Student: What is the starting design, and how does it sit on its target?

The target, the molybdopterin synthase sulfur carrier subunit: MINVLFFAQVRELVGADSLTLAPEFSTVEAVRQHLVAQEGRWALALEEGKLLAAVNQTLVSFDHPVADGDEVAFFPPVTGG

The starting nanobody: QVQLQESGGGLVQAGGSLRLSCAASGRLEDFFFVGWYRQAPGKERELVATINKDGYTYYADSVRGRFTIARDNAKNTVYLQMNSLNPEDTAVYYCNALELDREGREMDAYWGQGTQVTVSS

Predicted complex (target, then binder):
């Protein structure tokens, strides 16, 4: 299973703190595309420009691999102050 | 509520090195990520390097192999060692600490004031 966490504005827009996915996604981008396909609030939250992601508490690019047991976090871009 | 203070910026010739320091008023190992961003004139602020609470590091492709991030928890300080500098590294460098509340799914970002790095050809 892959555990997906949503933080801050992303969490507010999707209306969920987390969800669990089957481990059938090879990259962070594959996870994002799967969630965006639900459209509506998901597309708004996860397609708003420069979304940031972490795998197992390490900041990563969206082409980073994802494996069974991984935690994937999505959160908004970090801006000044 | 941490305060971050950068130092070590300045003017350096291409091919040279600089070491940036960021001193924190609190425990840096308590943050999800600590790291460095930079912003060149007319460009968006971009991520340079991070170190997570467990010591794992991430580097932007443009600096990988040239820059090294390190954390000294006893001094609550994070360093960015910048080697083989070129004029495209010219920017204001900002120290950043990111706190995530995993139970509440909230985030707080803390920034320093920035330190200028200028690489002359």
């Amino acid at each position: 299973m892959i555990n997906v966490l949503f933080f801050a504005q992303v969490r507010e827009l999707v209306g969920a703190d987390s969800l669990t996915l089957a481990p059938e996604f090879s990259t962070v981008e594959a996870v994002r595309q799967h969630l965006v396909a639900q459209e509506g609030r998901w597309a708004l939250a996860l397609e708003e420009g420069k979304l940031l992601a972490a795998v197992n508490q390490t900041l990563v690019s969206f082409d980073h691999p994802v494996a069974d047991g991984d935690e994937v976090a999505f959160f908004p871009p970090v801006t000044g102050g | 509520q941490v305060q971050l203070q950068e130092s070590g910026g300045g003017l350096v010739q291409a091919g040279g090195s600089l070491r940036l320091s960021c001193a924190a008023s609190g425990r840096l190992e308590d943050f999800f990520f600590v790291g460095w961003y930079r912003q060149a004139p007319g460009k968006e602020r971009e991520l340079v390097a991070t170190i997570n609470k467990d010591g794992y590091t991430y580097y932007a492709d443009s600096v990988r192999g040239r820059f090294t991030i390190a954390r000294d928890n006893a001094k609550n300080t994070v360093y960015l060692q910048m080697n083989s500098l070129n004029p495209e590294d010219t920017a204001v460098y900002y120290c950043n600490a990111l706190e995530l509340d995993r139970e509440g799914r909230e985030m707080d970002a803390y920034w320093g004031q920035g330190t200028q790095v200028t690489v002359s050809s």

Tutor: The nanobody's CDR3 lies across the target's F7, A8 and F75 and reaches the helix residue R11. CDR1 and CDR2 meet the target's loop from Q57 to V60, while framework residue W111 rests against its tail around V78. Numbering is sequential along each chain, with no antibody scheme. All structures and binding effects here are computed, and none is measured.

Student: In the first round, is there any binding benefit from R102->Y in the nanobody?

Tutor: Yes, a predicted benefit. This CDR3 arginine lies against the target's F7 and forms a salt bridge with its E71. Tyrosine gives up the bridge but covers the target's L5, F7 and Q57. A broad ring may suit this largely nonpolar strand surface better than a charge does. Y102 is carried forward.

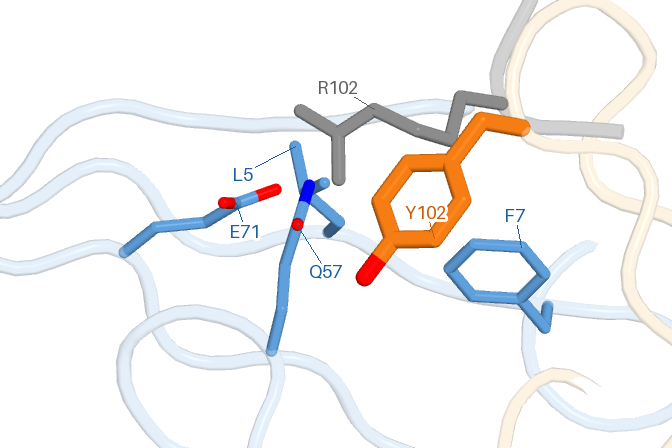
R102->Y beside the target's L5, F7, Q57 and E71, with the old side chain gray, the new one orange and target residues blue. The close-ups each come from a single predicted structure, whose polar contacts are dashed; some don't hold up in repeat predictions, and the text doesn't count them.

Student: Can you tell me whether R105->Y, also in CDR3, damages the interface?

Tutor: Yes, binding likely suffers. Tyrosine keeps arginine's packing against the target's L5, F7, R11 and D17, along with the backbone hydrogen bonds to A8 and R11. It loses touch with the target's F6 and drops a hydrogen bond to the D17 backbone, which may explain the cost. R105 stays.

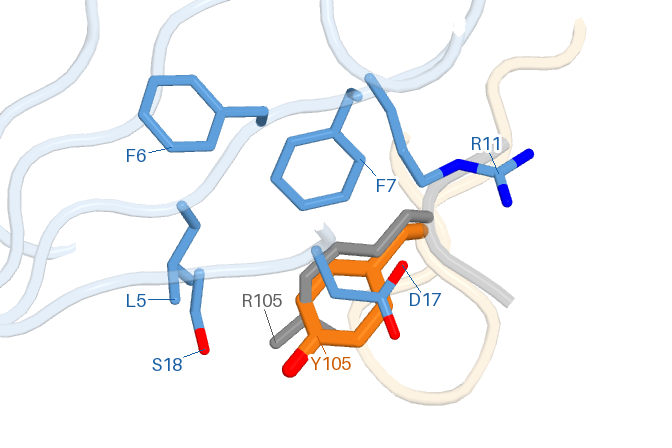
R105->Y with the target's L5, F6, F7, R11 and D17.

Student: What are F32->T, Y58->F and R105->Y together likely to do to binding?

Tutor: Likely enhance it. In CDR1, T32 gives up phenylalanine's contact with the target's Q57. In CDR2, F58 loses tyrosine's hydrogen bonds to the target's S61 and its contact with H64, but settles against L59, V60 and S61. Y105 sits as in the last round. Since it hurts alone, the gain presumably depends on one or both companions. All three enter the best design so far.

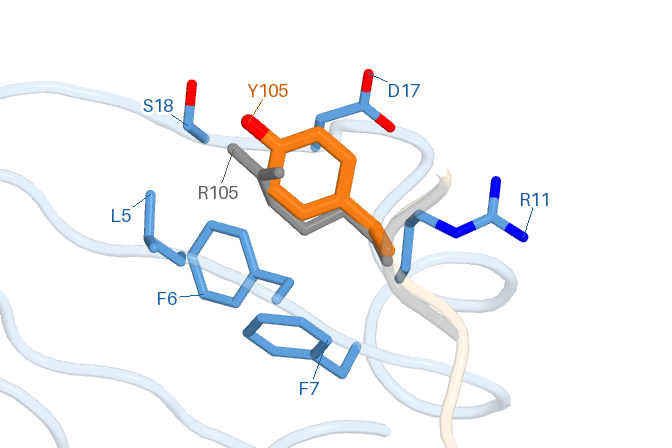
R105->Y in the triple substitution, near the target's L5, F7, R11 and D17.

Student: Does binding gain anything from F58->L, Y105->W and E106->M?

Tutor: No, the set is a large predicted liability. The smaller L58 no longer reaches the target's S61. W105 gains a hydrogen bond to the target's D17 but loses one to R11. In CDR3, M106 only grazes the target's F7 and A8, whereas glutamate forms a salt bridge with R11. Losing that bridge is a plausible cost, though these substitutions cannot be judged separately.

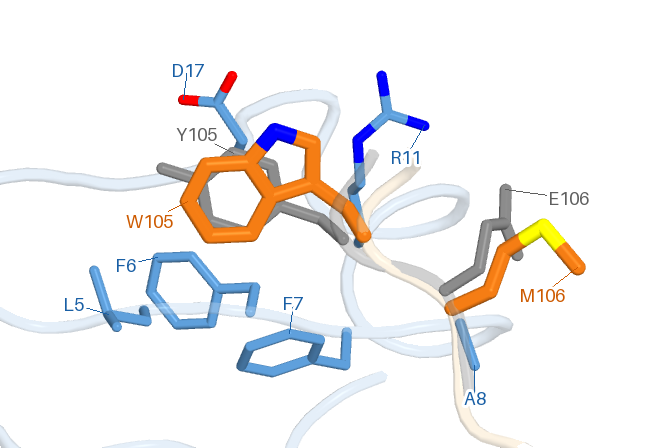
Y105->W and E106->M around the target's F7, A8, R11 and D17.

Student: Would F33->D with E106->P harm the interface?

Tutor: Yes, predicted binding suffers badly, and no reliable bound arrangement emerges, so the new contacts are unknown. F33, in CDR1, normally nestles among the target's Q57, T58, L59 and F75. Aspartate would put a charge in that partly greasy spot, while proline would remove the salt bridge to the target's R11 and constrain CDR3. Either could be responsible.

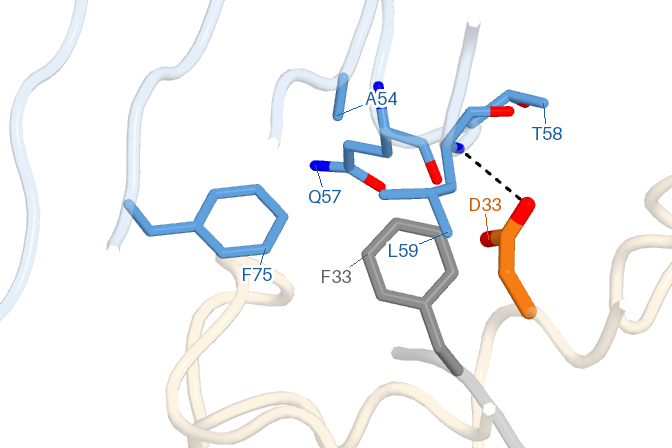
F33->D with the target's Q57, T58, L59 and F75.

Student: What should I expect from Y102->G and Y105->R?

Tutor: Likely weaker binding. R105 recovers its contact with the target's F6 and its hydrogen bond to the D17 backbone. But glycine leaves the target's L5 and Q57 and hardly meets F7, and the nanobody's E106 loses its salt bridge. Arginine beats tyrosine at 105 in the second round, so I suspect the missing ring at 102.

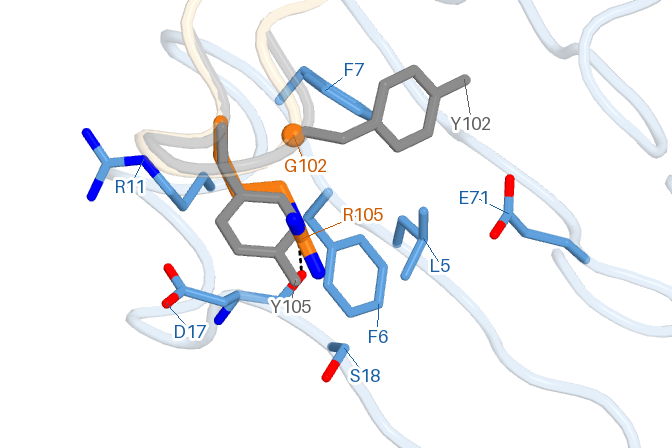
Y102->G and Y105->R near the target's L5, F6, F7, R11 and D17.

Student: Is there any benefit from L98->M, L100->F and Y102->H, all in CDR3?

Tutor: None. They are predicted to be far worse. M98 keeps leucine's contacts with the target's F75 and V78, and F100 adds the target's A73 to F7 and F75. H102 retains only the target's F7, and the nanobody's F33 slips off F75. Reduced coverage at 102 or crowding near F75 might be the cause.

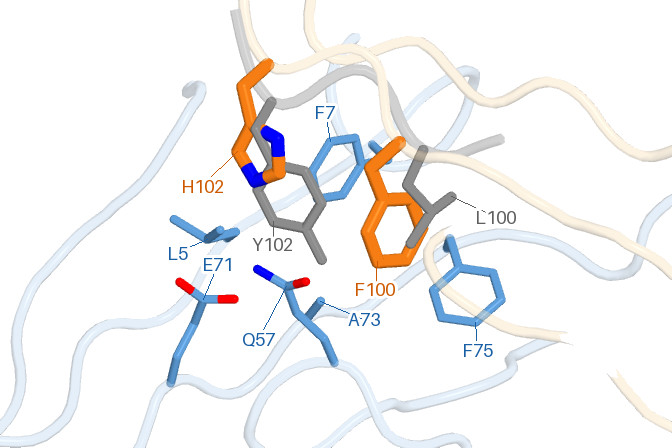
L100->F and Y102->H with the target's L5, F7, Q57, A73 and F75.

Student: Does V34->M in CDR1 damage the interface?

Tutor: Yes, binding likely suffers, although neither residue makes lasting contact with the target. The nanobody's F33 loses the target's F75, and its M107 loses A8. The longer side chain may disturb the nanobody's own packing and shift those residues indirectly.

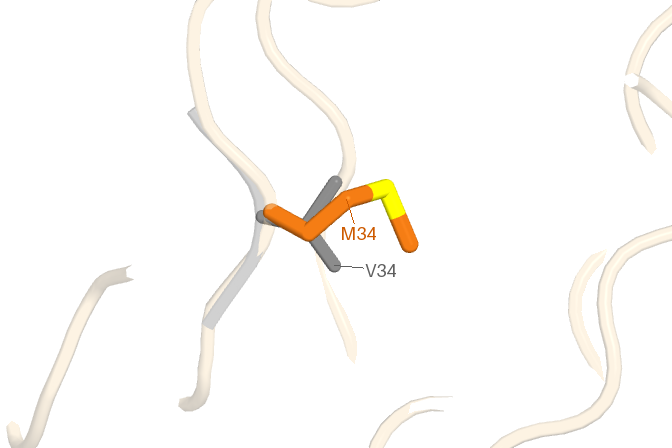
V34->M, with no target residue near enough to draw.

Student: What is Y56->R in CDR2 likely to do?

Tutor: Likely nothing. Tyrosine only brushes the target's T58. Arginine rests against it more fully but forms no salt bridge, and this extra contact seems to be worth little. The best design so far keeps Y56.

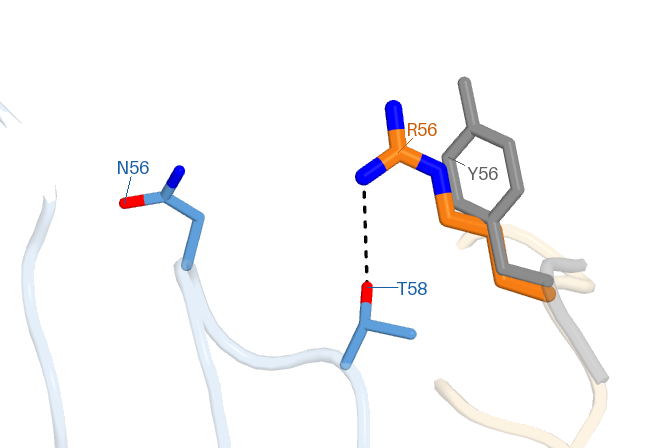
Y56->R near the target's N56 and T58.

Student: Do N52->Q, G104->D and E106->Y bring any benefit?

Tutor: No, they are a predicted liability. In CDR2, N52 hydrogen bonds to the target's T58 and Q57 backbone, and the longer glutamine keeps only the T58 bond. Y106 lies against the target's R11 but cannot form glutamate's salt bridge. D104, like glycine, scarcely reaches R11. The lost polar contacts could account for the decline, but neither is isolated.

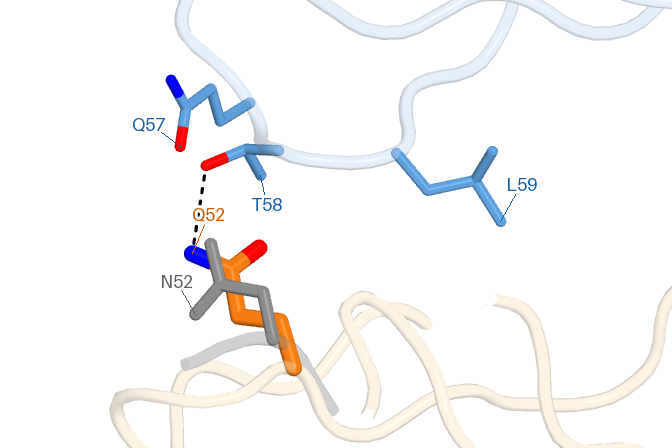
N52->Q beside the target's Q57, T58 and L59.

Student: Would pairing Y56->R with A109->L hurt the interface?

Tutor: Yes, binding is expected to weaken. R56 only skims the target's T58 here. In CDR3, L109 presses on the target's V78, which alanine hardly reaches, but the nanobody's L98 loses V78, F33 loses F75 and W111 loses T79. Since Y56->R alone is neutral, leucine is the likelier cause, perhaps by displacing its neighbors.

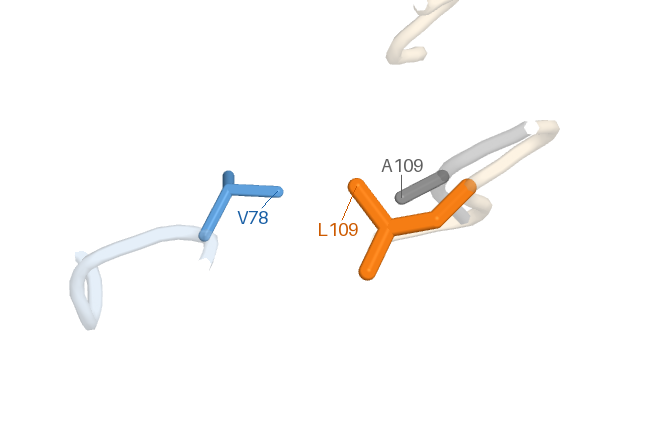
A109->L next to the target's V78.

Student: What are the CDR3 substitutions N96->V and Y105->P likely to do?

Tutor: Likely diminish binding sharply. Position 96 stays at the fringe of the target's V78 either way. P105 loses contact with the target's L5 and the backbone hydrogen bond with A8. Proline has no backbone NH to donate, so it may undo the pairing that holds this loop, though V96 could also contribute.

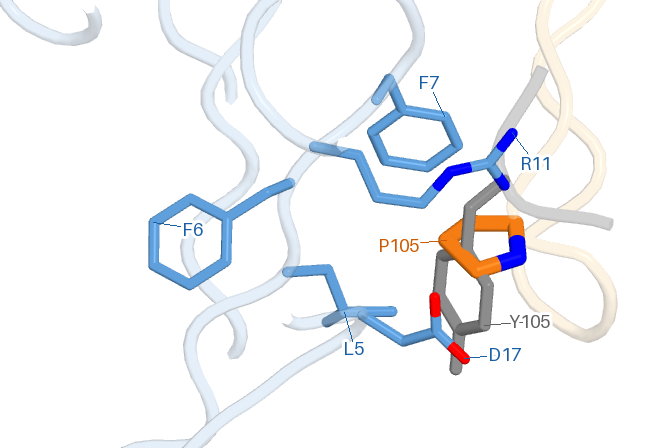
Y105->P with the target's L5, F7, R11 and D17.

Student: Is there any binding benefit from F58->M, L98->F and A109->L?

Tutor: None, and the predicted loss is large. M58 holds the target's L59 and V60 but lets go of S61. F98 meets the target's F75 and V78 as leucine does, L109 pushes against V78, and the nanobody's F33 leaves F75. Added bulk near V78 and the lost ring at 58 are both suspects.

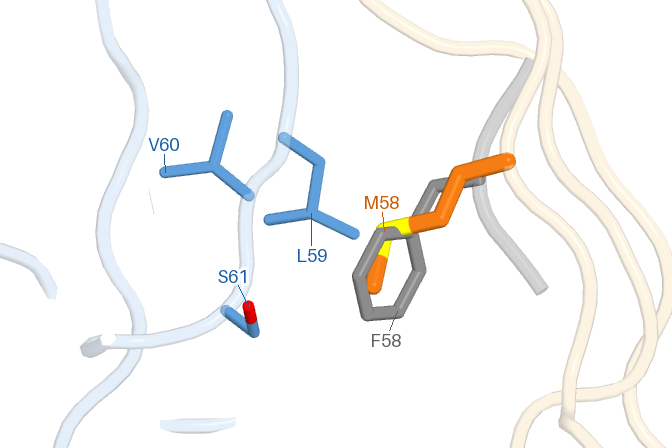
F58->M beside the target's L59, V60 and S61.

Student: Can you tell me whether F33->N with Y105->V damages the interface?

Tutor: Yes, binding likely suffers greatly. N33 gains hydrogen bonds to the target's backbone at Q57 and L59 but abandons F75, and the nanobody's N52 loses its own bond to Q57. V105 keeps the backbone hydrogen bonds but falls short of the target's L5. The new polar contacts apparently cannot make up for removing both rings.

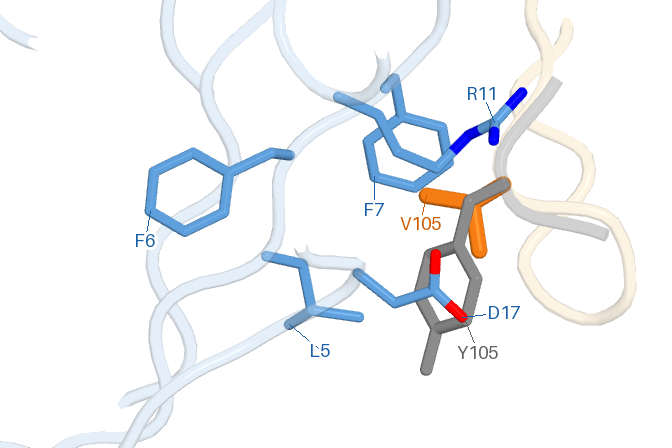
Y105->V near the target's L5, F7, R11 and D17.

Student: What are T57->P and G104->D likely to do to binding?

Tutor: Likely enhance it, though the contacts don't explain why. The nanobody's position 57, in CDR2, stays clear of the target, and 104 remains at the edge of the target's R11. Proline might steady its loop, or aspartate might feel R11's positive charge from a distance. Neither can take sole credit, and both are carried forward.

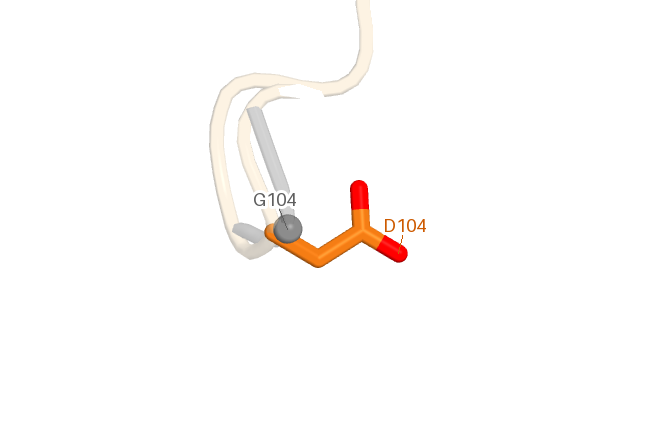
G104->D, with no target residue within drawing range.

Student: Does D108->Y in CDR3 offer any benefit?

Tutor: No benefit and no harm is predicted. Neither side chain engages the target steadily. Elsewhere, the nanobody's Y102 gains a hydrogen bond to the target's E71 and M107 reaches V78, while L98 loses F75. These shifts may cancel out, and D108 stays.

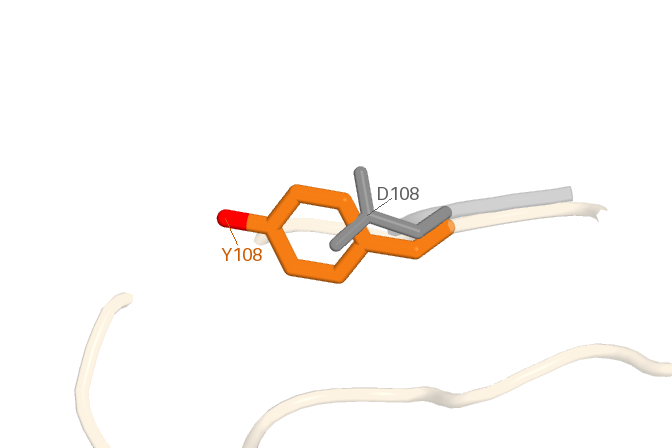
D108->Y, with no target residue close enough to show.

Student: Which design is best overall?

Tutor: The one carrying F32->T, T57->P, Y58->F, R102->Y, G104->D and R105->Y. It is predicted to bind far better than the start, with moderate confidence in the modelled interface.

Its sequence is: QVQLQESGGGLVQAGGSLRLSCAASGRLEDFTFVGWYRQAPGKERELVATINKDGYPFYADSVRGRFTIARDNAKNTVYLQMNSLNPEDTAVYYCNALELDYEDYEMDAYWGQGTQVTVSS

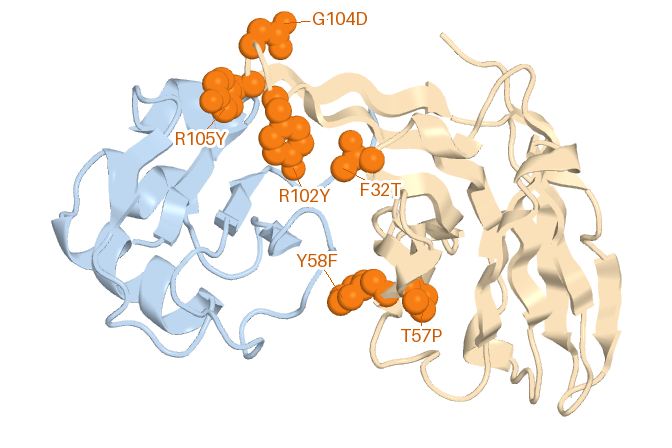
The whole final complex, with the target pale blue, the nanobody pale orange and side chains that differ from the start as orange spheres.

Student: So what does this target want from a binder?

Tutor: The predictions favor broad nonpolar coverage, held by well-placed polar contacts. On the nanobody, that means Y102 over the target's L5 and F7, F33 between its L59 and F75, and F58 along its L59 to S61 loop. The nanobody's L98, L100 and M107 surround the target's F75, while Y37 and W111 meet V78.

Nanobody position 105 appears to need a long side chain and a backbone able to pair with the target's A8, with tyrosine favored only alongside other substitutions. The predictions also favor keeping the nanobody's E106 opposite the target's R11, and its short N52 beside Q57 and T58.

They disfavor methionine at nanobody position 34. Mostly on the evidence of combined substitutions, they also argue against small or polar replacements at 33 and 102, losing the ring at 58, proline at 105 or 106, and extra bulk at 98, 100 or 109.